# Fitting a nanobody to a DUF982 protein

The surface this nanobody covers is made of helices and neighbouring loops, where leucine, isoleucine and methionine side chains lie beside several acidic residues. It belongs to a DUF982 domain-containing protein from the Rhizobium/Agrobacterium group.

Target sequence: MKRDTLRLFPAVTLVMEGAGEYRRIDSVQSATKTLLEHWPIEDGEEYLSAIKVCLDAMMGTVHPSAAREALIKAAAEAGVSVMQ

Starting nanobody: ELQLVESGGGLVQAGGSLTVSCAASGRTISDFNMGWSRQAPGKERELVAVIVGSEQTVYADTVKGRFTISRDNAKNTLYLQMNSLKPEDTAMYYCAAIRRRGGGRIYWGQGTQVTVSG

Co-folded model of the target and the binder:
């Protein structure tokens, strides 16, 4: 059994795109999908770092909370609002 | 419609090398974030390497330095060169294509088995 097979973290809600789309993200898998499919930029330093942290969290080499933190930094870089 | 077909898997001794390929048809892979995932028996599918945008590569630490993802847009083909293989790398390897405009769909191939003995 892998150590954190669910790879969950406390939810983060992002305000995506001009349509006011909200995305609630509470897992490494959903964070990765959001970064690769829904992200407004292709080449930010924090964006690429968040993808890497998510890959490592999927492999179990970093804690899922690191992916959450990296996602928030990538959101700030991209001008994506994080809701409380 | 995008179709992905992997090939090149096989049995390799630990320490060996292998390249797997993913031939794409129906759409140009340059329109996608392309990656390789793997799934070992009883485990979840895990993304190990991805090309983001035109040429930016990202690797999980467990494969960085040993695996190289690349693509040849003229041949519409994605590659994963795997060196210094370990028994832990044994898995079904899947090509993945992820479109940036949303919709939630990931395109997968059928997979190619890589087995590392020793």
């Amino acid at each position: 059994m892998k150590r954190d097979t669910l790879r969950l973290f406390p939810a983060v809600t992002l305000v995506m795109e001009g349509a006011g789309e909200y995305r609630r993200i509470d897992s490494v898998q959903s964070a990765t999908k959001t970064l690769l499919e829904h992200w407004p930029i292709e080449d930010g330093e924090e964006y690429l770092s968040a993808i890497k942290v998510c890959l490592d969290a999927m492999m179990g080499t970093v804690h899922p909370s690191a992916a959450r933190e990296a996602l928030i930094k990538a959101a700030a870089e991209a001008g994506v609002s994080v809701m409380q | 419609e995008l179709q992905l077909v992997e090939s090149g898997g096989g049995l390799v001794q630990a320490g060996g090398s292998l390249t797997v390929s993913c031939a794409a048809s129906g759409r140009t892979i340059s329109d996608f974030n392309m990656g390789w995932s793997r799934q070992a028996p009883g485990k979840e599918r895990e993304l190990v390497a991805v090309i983001v945008g035109s040429e930016q590569t990202v690797y999980a630490d467990t494969v960085k330095g040993r695996f190289t993802i690349s693509r040849d847009n003229a041949k519409n083909t994605l590659y994963l060169q795997m060196n210094s293989l370990k028994p832990e790398d044994t898995a079904m390897y899947y090509c993945a294509a992820i479109r940036r405009r949303g919709g939630g769909r990931i395109y997968w191939g059928q997979g190619t088995q890589v087995t590392v003995s020793g």

Numbering runs sequentially along each chain, without an antibody scheme. All structures and binding outcomes here are computed, and none is measured.

The starting design is the first lead. It uses its framework as well as its three binding loops (CDRs): binder L47, V48 and A60 cover target L55 and M59, while binder E46 and D61 form salt bridges with target R7 and K52.

## N33D and R100G

N33 in CDR1 hydrogen-bonds to the backbone of target L36, and R100 in CDR3 grazes target L36, E37, W39 and E42. What happens when they become aspartate and glycine?

Predicted affinity decreases sharply, and no reliable pose emerges. Aspartate lacks asparagine's hydrogen-bond donor, and both substitutions make the binder more negative near an acidic surface, so either could be responsible.

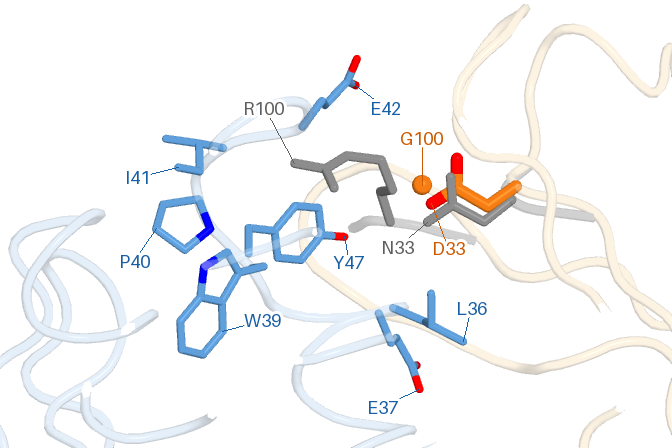
R100G and N33D are laid onto the lead's pose near target L36, E37 and E42, with old side chains gray, new ones orange and target residues blue. Each close-up shows one of several predicted models, with close polar atoms joined by dashes; the text follows the consensus of the predictions, so the two can differ.

## Q56K, G103D and R105Y

Q56 in CDR2 hydrogen-bonds to the backbone of target E42 and rests against target D43 and L48. In CDR3, G103 skims target E37 and H38, and R105 skims E37. How do lysine, aspartate and tyrosine fare?

They are expected to hurt badly, leaving the pose uncertain. Lysine may fit poorly despite its suitable charge, or the new aspartate may repel target E37.

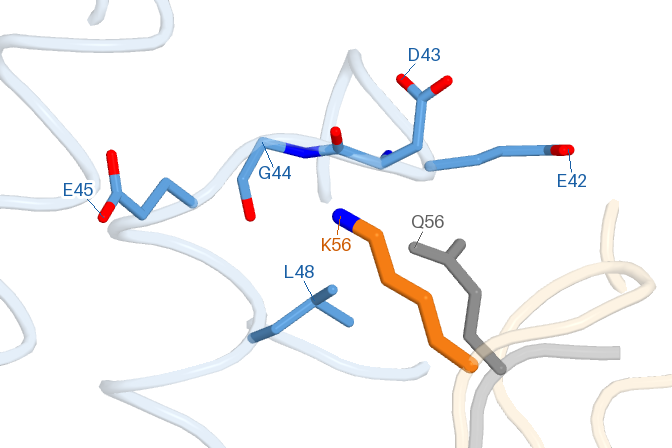
Q56K is overlaid on the lead's pose beside target E42, D43 and L48.

## Q56N and G102R

What if Q56 instead shortens to asparagine, while CDR3's G102, in faint contact with target E37 and H38, becomes arginine?

Predicted affinity increases, and this mutant becomes the current lead. N56 still meets target L48 but loses the bond to E42, and R102 finds no steady partner. Binder R101, however, gains hydrogen bonds to the backbones of target E37 and P40. A better-seated CDR3 may explain the gain, though neither substitution can be credited alone.

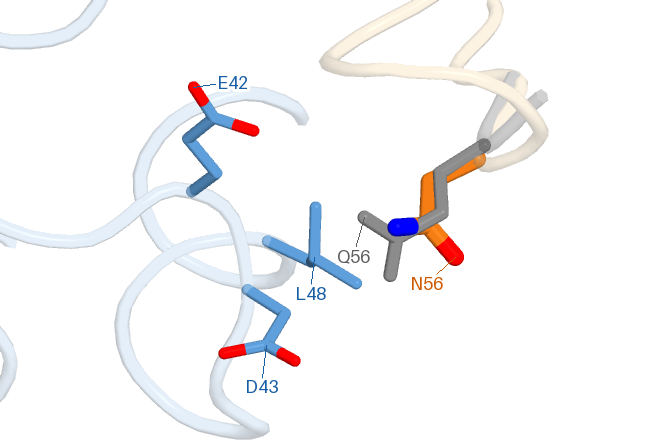
Q56N is shown with target E42, D43 and L48.

## N33S, G53E and R105D

N33 bonds to the backbone of target L36, CDR2's G53 brushes target E42, and R105 brushes target E37. What do serine, glutamate and aspartate do here?

The combination is expected to hurt. S33 loses the bond, E53 sits near the like charge of target E42, and binder V52 loses its packing against target Y47 and I51. A new bond from binder S54 to the backbone of target E42 apparently cannot compensate.

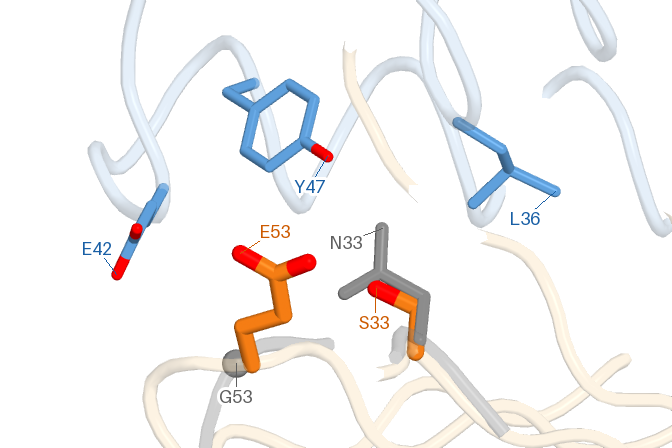
G53E and N33S appear with target L36, E42 and Y47.

## V50E and R105E

V50 in CDR2 lightly touches target L36 and I51, as R105 does target E37. How does glutamate suit both positions?

Predicted affinity decreases steeply, with no dependable pose. One carboxylate would face hydrophobic side chains and the other an acid, and both are plausibly costly.

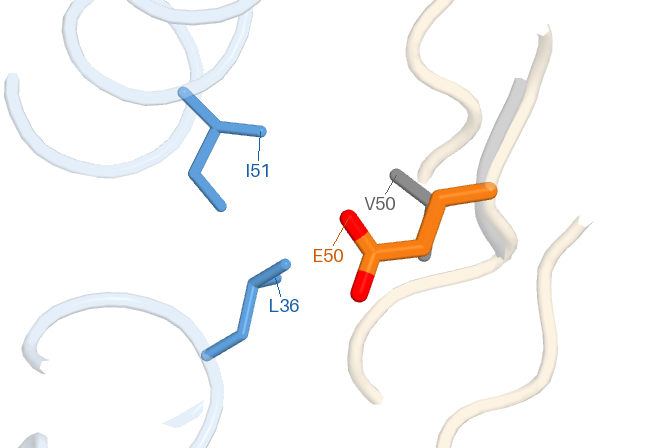
V50E is placed on the lead's pose near target L36 and I51.

## N56D and R105A

Binder N56 lies against target L48, and R105 just reaches target E37. What follows from aspartate and alanine?

This pair is expected to hurt greatly, and the binder cannot be placed with confidence. Aspartate keeps asparagine's shape, so charge is a likely cause: an acid arrives near target E42 and D43 as a positive charge leaves CDR3.

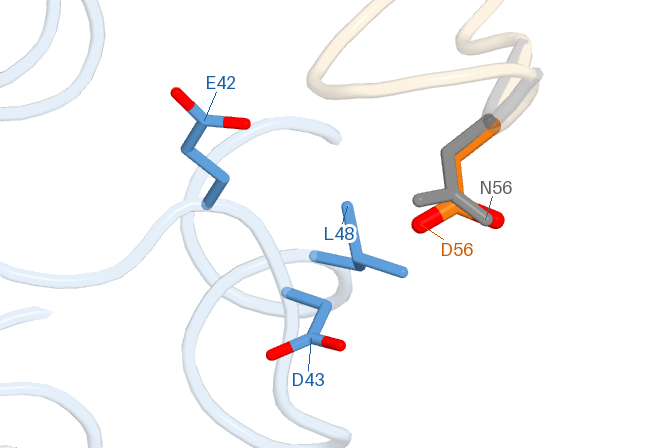
N56D is superimposed on the lead's pose with target E42, D43 and L48.

## N33T and V50I

N33 bonds to the backbone of target L36, and V50 grazes target L36 and I51. What comes of threonine and isoleucine, which leave the charge alone?

A large decrease in predicted affinity follows, and the pose is unreliable. Threonine may be too short to keep the bond, or isoleucine may crowd the interface.

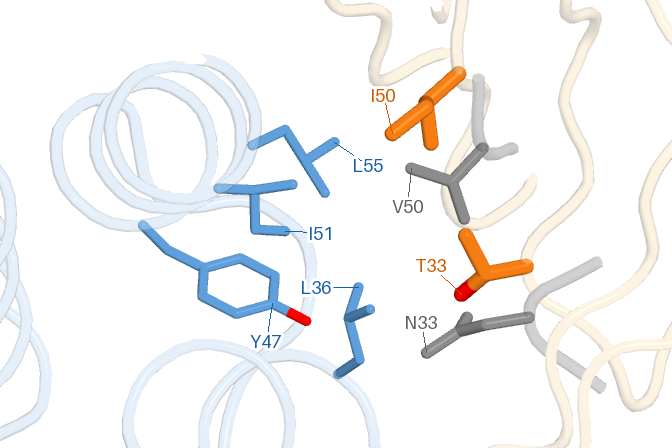
V50I and N33T are drawn with target L36, Y47, I51 and L55.

## V52L and R99Y

V52 in CDR2 nestles against target Y47, L48 and I51, while R99 in CDR3 skims target E37. Do leucine and tyrosine make a difference?

Predicted affinity is essentially unchanged, so the current lead stays. L52 packs only against target I51, and binder R101 loses its bonds to target E37 and P40. Binder S54 gains a bond to the backbone of target E42, perhaps offsetting those losses.

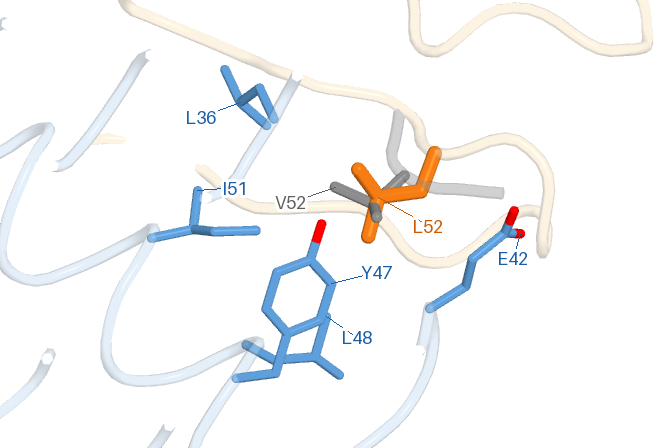
V52L is seen with target Y47, L48 and I51.

## Y59R, R100Y and I106F

In the current lead, R100 hydrogen-bonds to target Y47 and the backbones of W39 and I41, and lies along E42. CDR3's I106 rests on target E37, and CDR2's Y59 brushes target K52 and L55. What if R100 and I106 turn aromatic and Y59 becomes arginine?

Predicted affinity decreases heavily, and no trustworthy pose remains. Tyrosine probably cannot reproduce R100's hydrogen bonds, although the other substitutions may contribute.

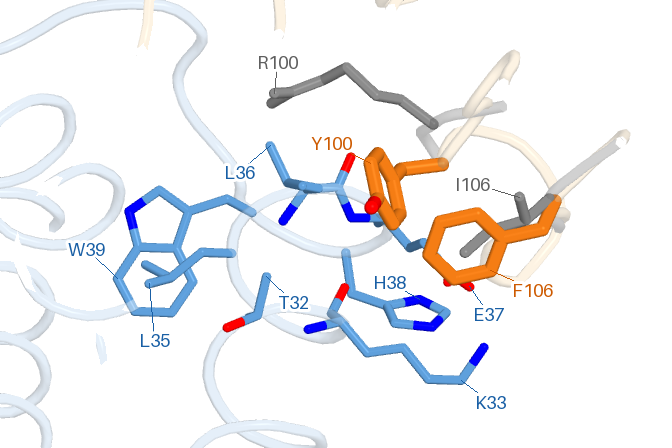
R100Y and I106F are laid onto the lead's pose near target L36, E37, H38 and W39.

## V58W, R100V and G104A

V58 in CDR2 sits against target I51 and K52, R100 bonds to target W39, I41 and Y47, and CDR3's G104 grazes target E37 and H38. How do tryptophan, valine and alanine compare?

They are expected to hurt severely, and the pose is unresolved. Valine's side chain cannot hydrogen-bond, and tryptophan may be too bulky against the target helix.

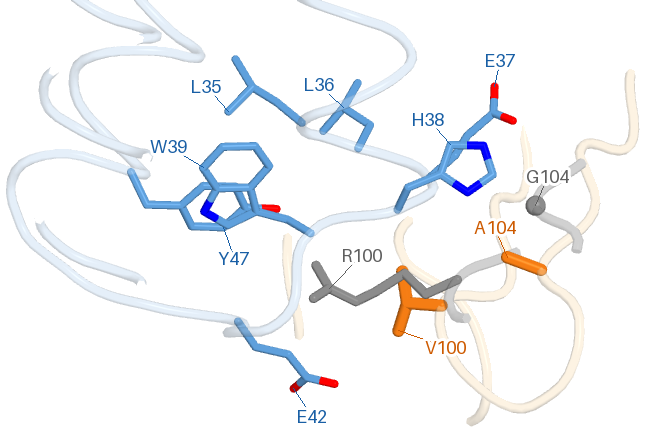
R100V and G104A are overlaid on the lead's pose with target E37, W39, E42 and Y47.

## V52L and V58M

V52 contacts target Y47, L48 and I51, and V58 contacts target I51 and K52. What happens when both become longer hydrophobic residues?

Predicted affinity decreases markedly, without a reliable pose. V52L is tolerated alongside R99Y, so suspicion falls on methionine, or on crowding when both valines grow together.

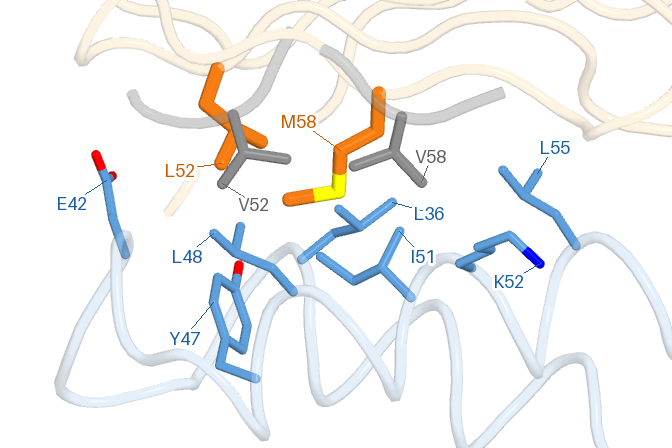
V58M and V52L appear beside target Y47, L48, I51 and K52.

## I98L and R99Y

I98 in CDR3 presses on target L36 and E37, while R99 only skims E37. What is the effect of leucine and tyrosine?

The mutant is expected to hurt binding greatly, and its placement is uncertain. Since R99Y also occurs in a neutral mutant, isoleucine's particular branching may matter at position 98.

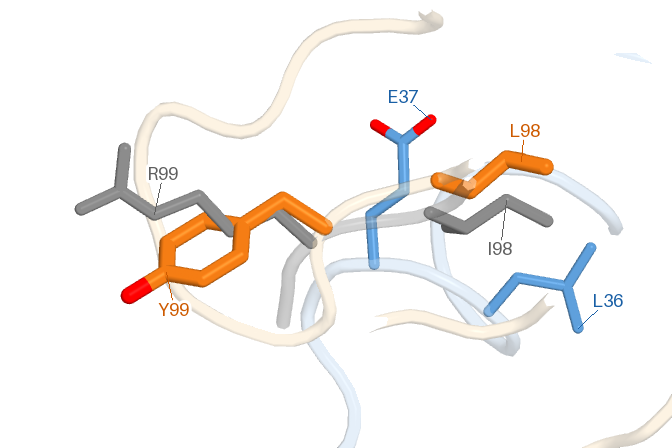
I98L and R99Y are shown with target L36 and E37.

## R101G and R105Y

R101 in CDR3 makes a backbone-to-backbone hydrogen bond with target E37, rests on target P40 and bonds to its backbone. R105 grazes target E37. What if these arginines become glycine and tyrosine?

The pair is expected to help, and both substitutions enter the current lead. G101 gives up target P40 but keeps the E37 bond and adds one from its backbone to target H38. Y105 remains marginal. Glycine's flexibility may let the loop settle closer, though its effect is not isolated.

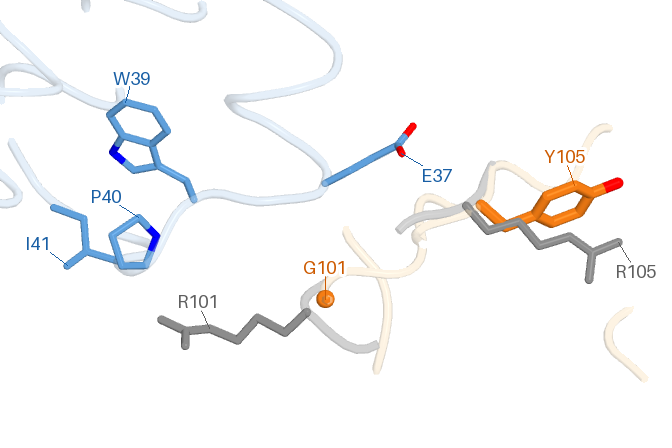
R101G and R105Y are drawn with target E37, W39, P40 and I41.

## N56F, Y59K and Y105G

Binder N56 rests on target L48, Y59 brushes target K52, L55 and D56, and Y105 brushes target E37. How do phenylalanine, lysine and glycine perform?

Predicted affinity decreases. F56 packs against target D43 and L48, K59 stays peripheral, and G105's backbone bonds to target E37, but binder G101 loses its bond to target H38. That loss, or a nonpolar ring against an acid, may outweigh the added contacts.

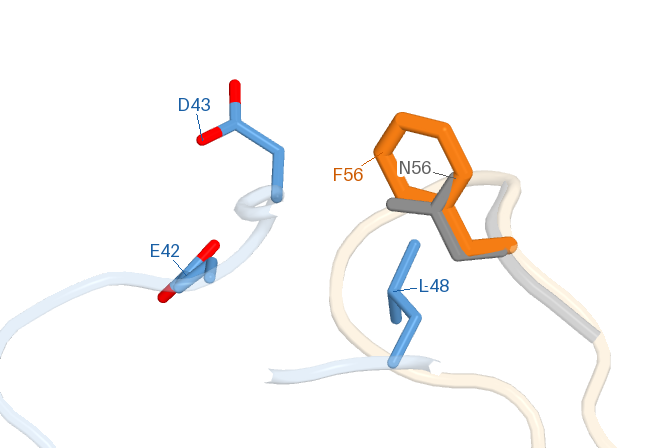
N56F is pictured with target E42, D43 and L48.

## Y59F, I98D and Y105G

I98 packs against target L36 and E37, while Y59 and Y105 make the same glancing contacts as before. What results from an aspartate at 98, with the tyrosines changed to phenylalanine and glycine?

Predicted affinity decreases sharply, and no convincing pose forms. The likeliest cause is I98D, which would replace hydrophobic packing with a negative charge beside target E37.

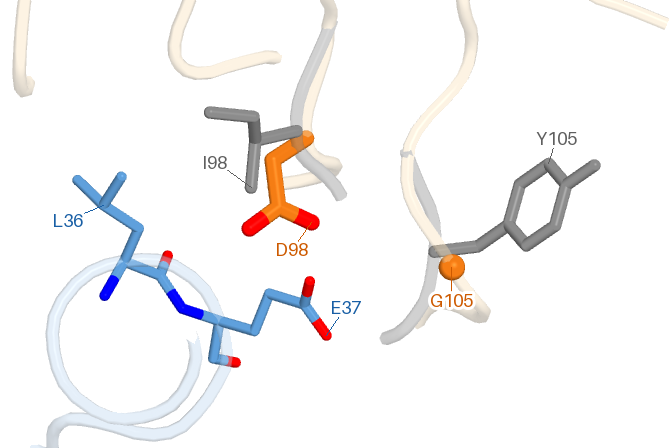
I98D and Y105G are placed on the lead's pose near target L36 and E37.

## T28S, R99L and I106T

T28 in CDR1 has no steady target contact, and R99 and I106 both merely graze target E37 in the current lead. What do serine, leucine and threonine bring?

Predicted affinity increases, and all three are carried forward. T106 hydrogen-bonds to target E37, while S28 and L99 add no contacts. The new bond is a plausible reason, but no mutant tests it alone.

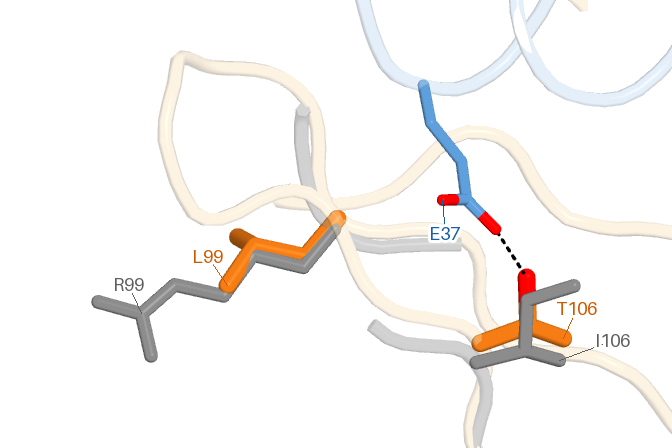
I106T and R99L are shown beside target E37.

## What this target wants from a binder

The best design overall carries T28S, Q56N, R99L, R101G, G102R, R105Y and I106T. Its predicted binding is far better than the starting design's, and its interface is modelled with confidence.

Final nanobody: ELQLVESGGGLVQAGGSLTVSCAASGRSISDFNMGWSRQAPGKERELVAVIVGSENTVYADTVKGRFTISRDNAKNTLYLQMNSLKPEDTAMYYCAAILRGRGGYTYWGQGTQVTVSG

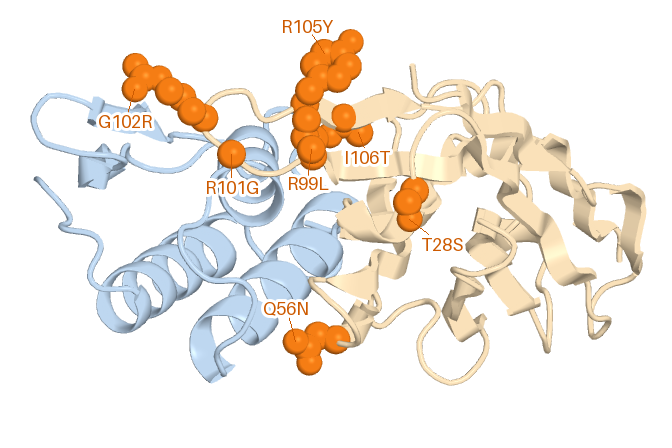
The whole final complex shows the target in pale blue, the binder in pale orange and the side chains that differ from the start as orange spheres.

Along the target's helical surface from Y47 to M59, the predictions favor compact hydrophobic side chains: binder L47, V48, V52, V58 and A60. Binder E46 and D61 add salt bridges to target R7 and K52. Asparagine is preferred at binder positions 33 and 56, and isoleucine at 98, against target L36 and E37.

At the target's acidic stretch from E37 to E42, the predictions favor hydrogen bonding from CDR3. Binder R100 bonds to the backbone of target W39 and forms a salt bridge with E42, the backbone of binder G101 engages target E37 and H38, and binder T106 offers E37 a small polar partner. Binder R102 rests on target E17.

The predictions argue against new acids facing the target's acidic or hydrophobic patches, replacing N33, I98 or R100, and enlarging V58. Because every mutant combines substitutions, each of these single-position preferences remains an inference.